Student: What is this target, and where on it does the binder sit? Here are the two chains.
Target, ribosomal-protein-S5p-alanine acetyltransferase from Streptococcus, possibly one domain of it: MNLWTRLAAYAYIETQHLILRPFCFSDATDFYVISGNADNLEFIFPAQSSISEAEYALANYFMKQPLGTWAICTPENRMIGAIRFEKIDEVKREAEIGYFLLKDFWGQGLMTESLKELVSLSFTVFNFKKLKIIVHLENLASRRVAEKCGFSLVRQYKGSDRYSRKMRDYLEFCFEKEHYNE
Starting binder, a 67-residue minibinder: DLSKSEIRYLFRQARRLARRFRRNPRAARNSPAFNLAVAAMFQLSLEISDPRVRRRLLRILNRASRR

Folding the sequences together gives this model.
């Protein structure tokens, strides 16, 4: 099986406390709970002011390219966040990971659990050599999650925020397969 | 043709699915995501060339899909 066939075959993943699955359009209400409050998405993308804006963002940013994009869900099927490959370089076998979680669920190790699972998949199933996480300098929660999962800071740079168009400082975190312990 | 590391990952997933089903069979049966995960694992088991390993994985998966 190639990478894309594996991404399709592993679209539904169990973790200790969570289910990782593709987004559905019926997630729009749960997505809006997250995206309608700026506190949940600081440094990720702008707050949505209506369910219609949330539906647009859900469809165009999370459902348009479903392979390599997982909704983070409770066992009761509540969508509480996302984890995904933002970029895949098939030639270099490298991928960039992005994630977010509803703030009410922070402080319970759930994002760390989800990221550790995707790291395991990435190195044992998808056969990536190297993973990257790019975070805004001031996004302390996401930086801590990356560090807890074994990523190392490799550089800082300035870039334009895709959604706000402001110049921001970003940190690049890296995890190479040779440092991964199963 | 699956690597050894991929086969180990499949066994971990199968055990998690079986455990989730055991804890709350009604919730698991009513979860489309759970049922699709089990079905995907059955399909992936067909890629295991060693029939003893395949049968072992299938025994675990049957605990997660009891009728």
């Amino acid at each position: 099986m190639n990478l894309w066939t594996r991404l399709a075959a592993y679209a539904y993943i169990e973790t200790q406390h969570l289910i990782l699955r593709p987004f559905c359009f019926s997630d729009a209400t749960d997505f809006y709970v997250i995206s309608g409050n700026a506190d949940n998405l600081e440094f990720i993308f702008p707050a949505q002011s209506s369910i219609s804006e949330a539906e647009y963002a859900l469809a165009n940013y999370f459902m348009k390219q479903p392979l390599g994009t997982w909704a983070i869900c409770t066992p009761e099927n509540r969508m509480i966040g996302a984890i995904r490959f933002e970029k895949i370089d098939e030639v270099k076998r490298e991928a960039e990971i992005g994630y977010f979680l509803l703030k009410d669920f922070w402080g319970q190790g759930l994002m760390t659990e989800s990221l550790k699972e995707l790291v395991s998949l990435s190195f044992t199933v998808f056969n990536f050599k190297k993973l990257k996480i790019i975070v805004h300098l001031e996004n302390l929660a996401s930086r801590r999650v990356a560090e807890k999962c074994g990523f190392s800071l490799v550089r800082q740079y300035k870039g334009s925020d895709r959604y706000s168009r402001k110049m921001r400082d970003y940190l690049e975190f890296c995890f190479e397969k040779e440092h991964y312990n199963e | 043709d699956l690597s050894k590391s991929e086969i180990r990952y499949l066994f971990r997933q199968a055990r998690r699915l079986a455990r989730r089903f055991r804890r709350n069979p009604r919730a698991a049966r009513n979860s489309p995501a759970f049922n699709l995960a089990v079905a995907a694992m059955f399909q992936l088991s067909l890629e295991i060339s060693d029939p003893r390993v395949r049968r072992r994985l299938l025994r675990i998966l049957n605990r997660a899909s009891r009728r």

Tutor: It is an enzyme that transfers an acetyl group onto ribosomal protein S5. The site combines a helix carrying R6, A9 and Y10, the loop from Y12 to L18, a second helix with E117, S120, L121, T124 and V125, and E182 near the C-terminus. It offers aromatic rings at Y10 and Y12, acids at E14, E117 and E182, and a base at R6. The binder meets it with helix 1 and helix 3. These effects are computed: each label rests on an interface score from a structure prediction model, not on an assay.

Student: The first mutant carries Q13L in helix 1 and L36Q in helix 3. What happens?

Tutor: Predicted affinity falls sharply, so the start remains the incumbent. In the start, the binder's Q13 touches target I13 and hydrogen-bonds to E117 and to the backbone of E14, while L36 rests on target Y12. The mutant has no reliable predicted pose, so its new contacts can't be read. Leucine cannot make Q13's side-chain hydrogen bonds, which may be part of the cost, but the pair isn't separated here.

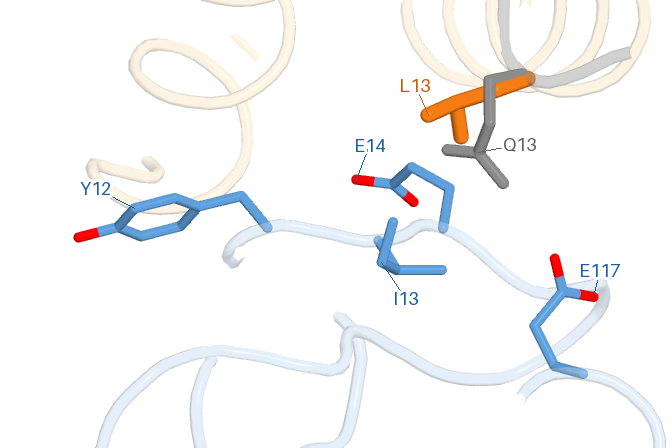
Binder substitution Q13L, laid onto the earlier design's pose, with the old side chain gray, the new one orange and target residues Y12, I13, E14 and E117 blue. Only one of the repeated predictions is pictured each time, with dashes for its possible hydrogen bonds; some don't hold up in repeat predictions, and the text doesn't count them.

Student: Next, L2F in the N-terminal loop and R8H in helix 1?

Tutor: Predicted binding is weaker, and the incumbent stays. F2 now rests against target M1, where L2 made only slight contact with M1 and R6. R8 had a salt bridge with target E182, and H8 merely grazes that residue. Losing a firm positive charge beside an acid probably outweighs the extra contact at M1.

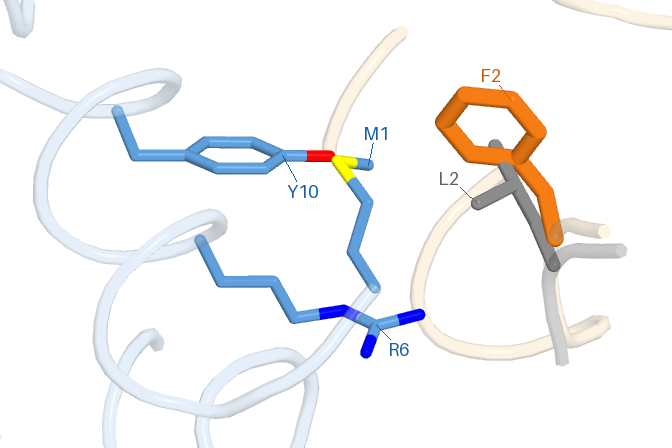
Binder substitution L2F, with target residues M1, R6 and Y10.

Student: What about E6I with L10M, both in helix 1?

Tutor: The pair is computed to be strongly unfavorable, and it is dropped. E6 pairs with target R6, hydrogen-bonds to Y10 and also touches V125; L10 lies against Y10. The mutant's pose is too uncertain to show what replaces these contacts. Isoleucine has no charge to offer R6, a likely reason for the drop, though L10M may contribute.

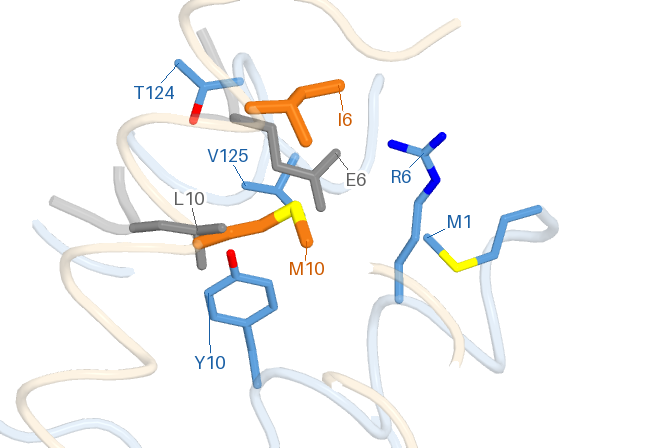
Binder substitutions E6I and L10M, with target residues M1, R6, Y10, T124 and V125.

Student: Then S5H in helix 1 and L44R in helix 3?

Tutor: Predicted affinity drops a long way, and the incumbent holds. S5 touches target T124 and hydrogen-bonds to its backbone, while L44 nestles among M1, A9 and Y10. Again the model gives no trustworthy pose. Putting a charged arginine in L44's largely nonpolar surroundings looks costly, but S5H changes at the same time.

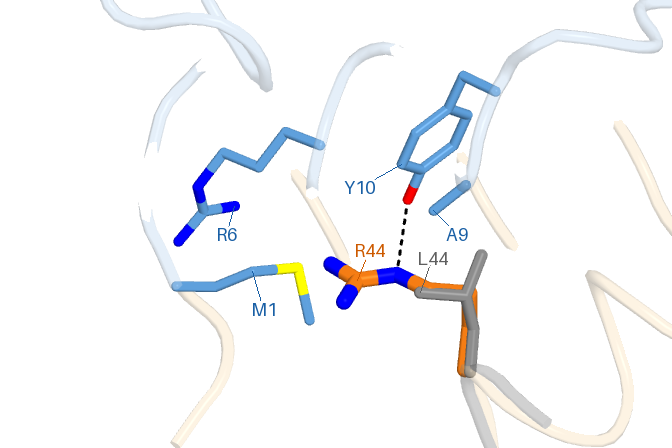
Binder substitution L44R, with target residues M1, R6, A9 and Y10.

Student: Now L36Q returns, this time with A40S, also in helix 3?

Tutor: Predicted binding is stronger, and this mutant becomes the incumbent. Q36 still lies on target Y12, as L36 did, and S40 brushes A9 just as A40 did. Elsewhere, two hydrogen bonds disappear: Q13 to E117, and R20 to the backbone of L18. The contacts therefore don't explain the gain. They do show that a polar side chain can keep the contact with Y12.

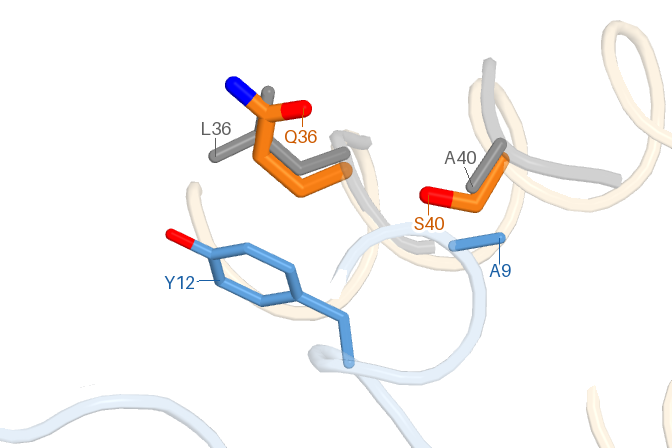
Binder substitutions L36Q and A40S, with target residues A9 and Y12.

Student: On that background, what do Q13T and L44F do?

Tutor: Predicted affinity decreases greatly, and neither is kept. The incumbent's Q13 touches I13 and E14 and hydrogen-bonds to E14's backbone; its L44 sits on A9 and Y10. No dependable pose emerges for the mutant. Threonine is shorter than glutamine and phenylalanine bulkier than leucine, so either could spoil the fit, and the pair can't say which.

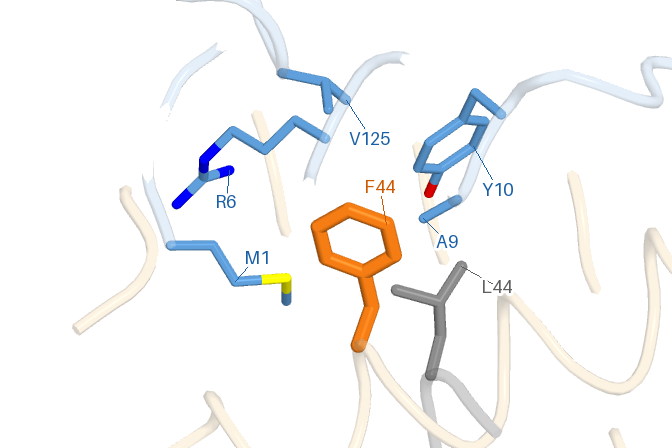
Binder substitution L44F, with target residues M1, R6, A9, Y10 and V125.

Student: And R20S in helix 1 with L44A in helix 3?

Tutor: This one is also computed to be highly unfavorable, so the incumbent is unchanged. R20 forms a salt bridge with target E14 and touches P75, while L44 covers A9 and Y10. The mutant's placement is unreliable. Both substitutions shorten a side chain, and serine also gives up the charge facing E14, so a loss is unsurprising, though its source remains shared.

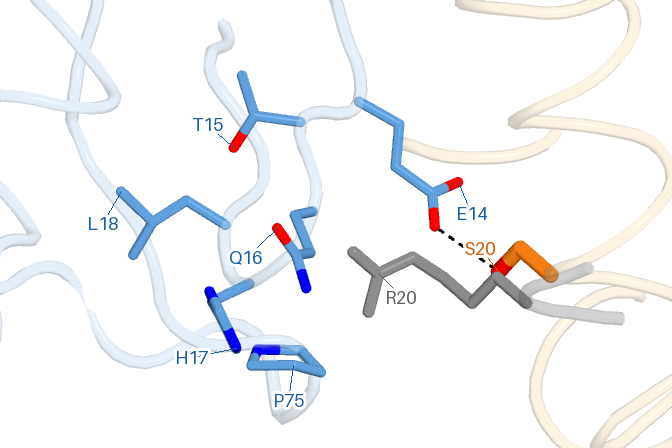
Binder substitution R20S, with target residues E14, T15, Q16, H17, L18 and P75.

Student: What of R8Y in helix 1 and E47K in helix 3?

Tutor: Predicted affinity is about the same, and the incumbent is retained. Y8 loses the salt bridge with target E182 and only skims it, whereas K47 settles against M1, which E47 hardly met. The new contact may offset the lost one. At least in this pairing, the charge at position 8 is dispensable.

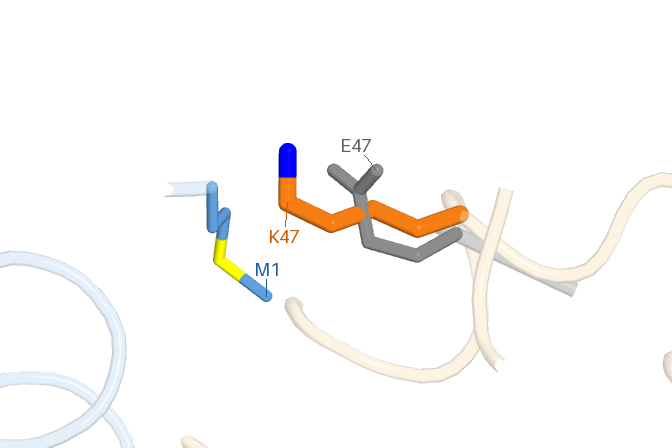
Binder substitution E47K, with target residue M1.

Student: Next come A33S and L46G, both in helix 3?

Tutor: Predicted affinity rises, and this mutant is the new incumbent. S33 keeps its contact with target Y12 but loses the one A33 had with R21. Position 46 has no steady target contact before or after. Nothing in these contacts accounts for the improvement, and the two substitutions can't be credited separately.

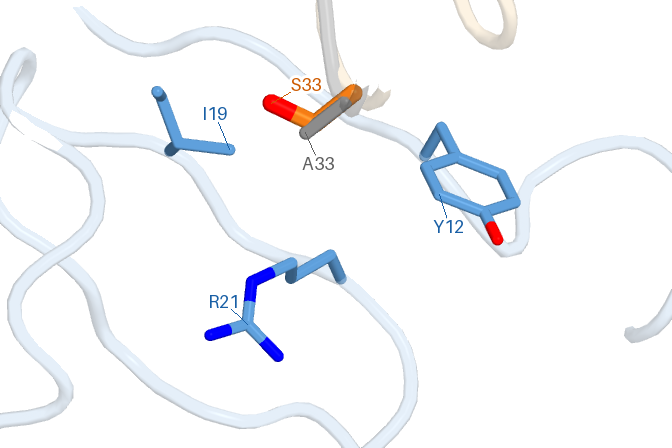
Binder substitution A33S, with target residues Y12, I19 and R21.

Student: Could S33Y, with Q36H, build more contact from there?

Tutor: It does build more contact, yet predicted binding is weaker, and the incumbent stays. Y33 reaches target Y12, R21, C24 and N77, where S33 met Y12 alone. H36 remains on Y12, and Q13 gains a hydrogen bond to E117. One possibility is that the bulky tyrosine fits at a price the contact list doesn't show.

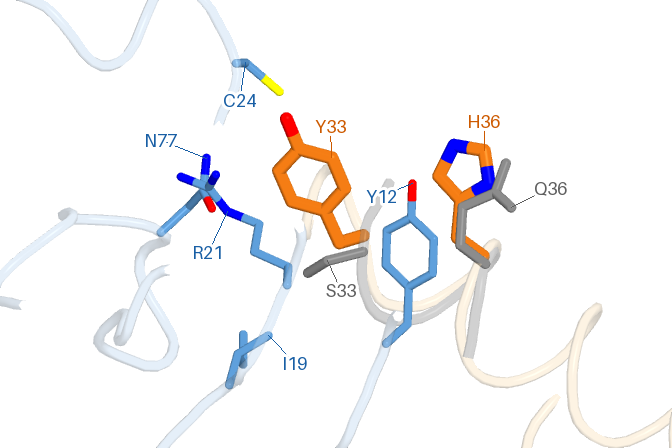
Binder substitutions S33Y and Q36H, with target residues Y12, I19, R21, C24 and N77.

Student: What if Q13L is paired with A18L, also in helix 1?

Tutor: Predicted affinity falls steeply, and both are discarded. Q13 gives up its contact with target E14 and its hydrogen bond to that residue's backbone; L13 turns to Y10 and I13 instead. Position 18 has no steady target contact either way. Swapping a polar contact for greasy ones seems a poor trade here, although A18L could matter in ways the interface doesn't reveal.

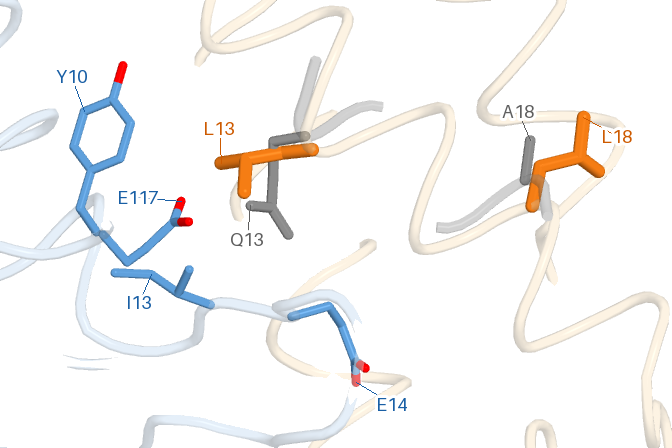
Binder substitutions Q13L and A18L, with target residues Y10, I13, E14 and E117.

Student: And R20L in helix 1 with F34L in helix 3?

Tutor: Predicted binding is far weaker, so the incumbent stands. L20 still touches target E14 but can't keep R20's salt bridge with it. L34 gains contact with I19, where F34 only grazed E14, and Q13 picks up a hydrogen bond to E117. Those gains don't rescue the mutant, and the missing positive charge is the likeliest culprit.

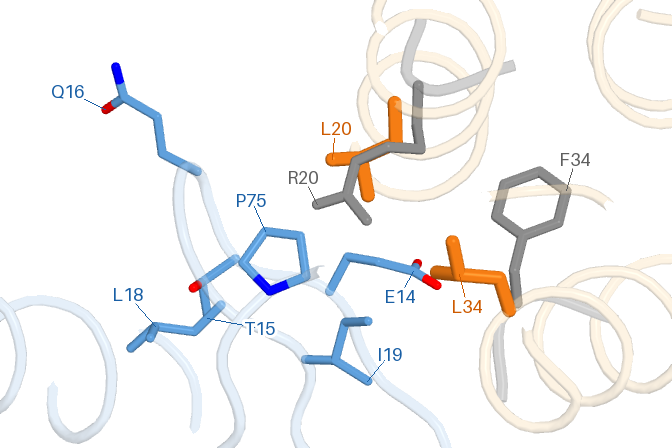
Binder substitutions R20L and F34L, with target residues E14, T15, Q16, L18, I19 and P75.

Student: Suppose R20A comes with A37Y in helix 3?

Tutor: The combination is computed to be very unfavorable and is not carried forward. A20 barely reaches target E14, so the salt bridge is gone. Y37 spreads over Y12, I13 and E14, where A37 met only Y12, and R12 gains a salt bridge with E182. Losing R20's charge again fits the result, but the larger side chain at 37 may also hurt.

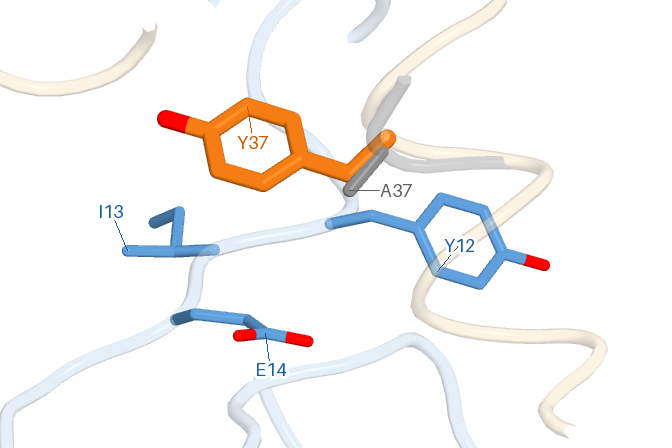
Binder substitution A37Y, with target residues Y12, I13 and E14.

Student: How does E6M fare with F34Y?

Tutor: Predicted affinity plunges, and the incumbent is untouched. E6 still holds its salt bridge with target R6, its hydrogen bond to Y10 and its contact with V125; F34 has only a faint touch on E14. The mutant yields no settled pose. Methionine is uncharged and can't pair with R6, which plausibly explains much of the loss.

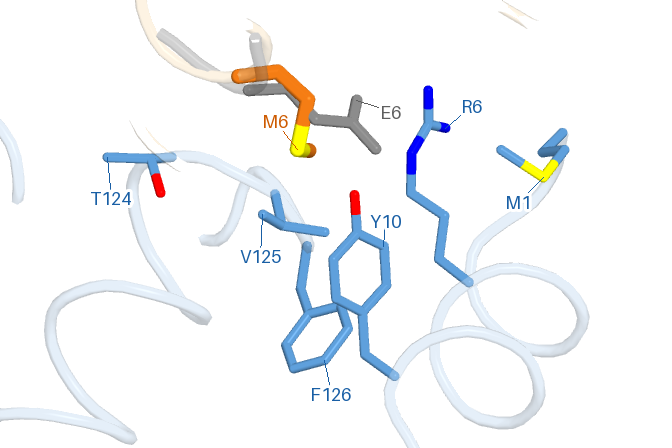
Binder substitution E6M, laid onto the earlier design's pose, with target residues M1, R6, Y10, T124, V125 and F126.

Student: Q13L once more, now with R66G in the C-terminal loop?

Tutor: Predicted affinity decreases, this time by a plain rather than a large margin, and the incumbent remains. L13 touches I13 and E14 but loses the hydrogen bond to E14's backbone. Position 66 has no steady target contact in either version, so the lost polar interaction at 13 is the more natural suspect.

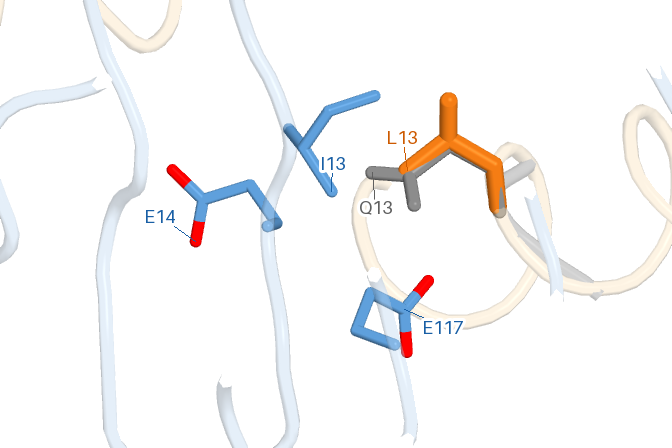
Binder substitution Q13L, with target residues I13, E14 and E117.

Student: Then R16P in helix 1 and L44P in helix 3?

Tutor: Predicted binding is much weaker, and both are rejected. R16 has a salt bridge with target E117, a hydrogen bond to E14's backbone and contact with T15; L44 covers M1, A9 and Y10. The mutant has no pose worth trusting. Proline tends to disrupt helices, and here it enters two of them.

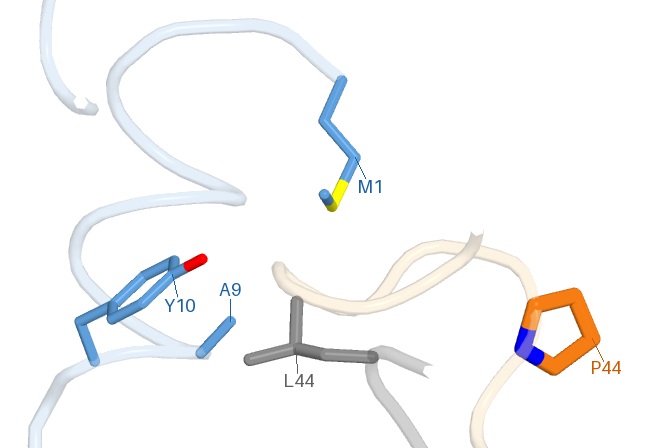
Binder substitution L44P, laid onto the earlier design's pose, with target residues M1, A9 and Y10.

Student: Finally, Q13R with A18L. Might arginine suit such an acidic patch?

Tutor: Not on this evidence: predicted binding is weaker, and the incumbent is kept. R13 hydrogen-bonds to the backbone of Y12 instead of E14. R12 trades its hydrogen bond to S120 for a salt bridge with E182, and R20 gains a hydrogen bond to T15's backbone, but E6 loses contact with Y10 and S33 with Y12. The added charge doesn't seem to repay that rearrangement.

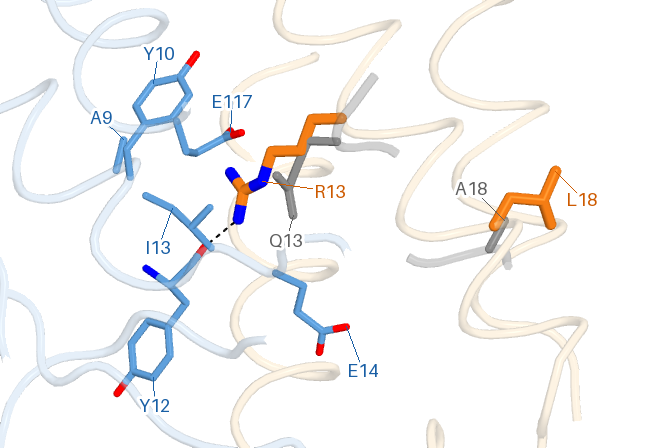
Binder substitutions Q13R and A18L, with target residues A9, Y10, Y12, I13, E14 and E117.

Student: So which design ends up best overall?

Tutor: The one carrying A33S, L36Q, A40S and L46G, whose predicted affinity is far higher than the start's.
Final binder: DLSKSEIRYLFRQARRLARRFRRNPRAARNSPSFNQAVASMFQLSGEISDPRVRRRLLRILNRASRR

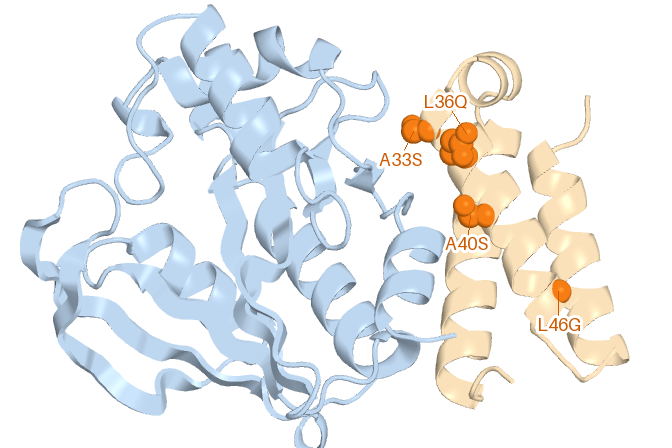
The whole final complex, with the target pale blue, the binder pale orange and the side chains that differ from the start shown as orange spheres.

Student: What does this target want from a binder?

Tutor: The predictions favor a charged and polar helix 1. E6 should stay acidic to face target R6, since both uncharged replacements come out far worse. R20 should stay basic to face E14: serine, leucine and alanine all fail, always alongside another substitution. Q13 is best left as glutamine, because leucine, threonine and arginine all lose. R16 pairs with E117, but only proline has been tried there. R8 looks more forgiving, as tyrosine comes out level in one pair.

On helix 3, L44 suits the pocket of M1, A9 and Y10; arginine, phenylalanine, alanine and proline all coincide with large losses, each with a partner change. Around Y12, small or modest polar side chains at 33 and 36 sit in the best design, while tyrosine at 33 or 37 appears in weaker ones. Avoid stripping charge from helix 1, putting proline in the helices, or assuming that more contact means stronger predicted binding. Most of these substitutions came in pairs, so single changes would be the way to settle who deserves the credit or the blame.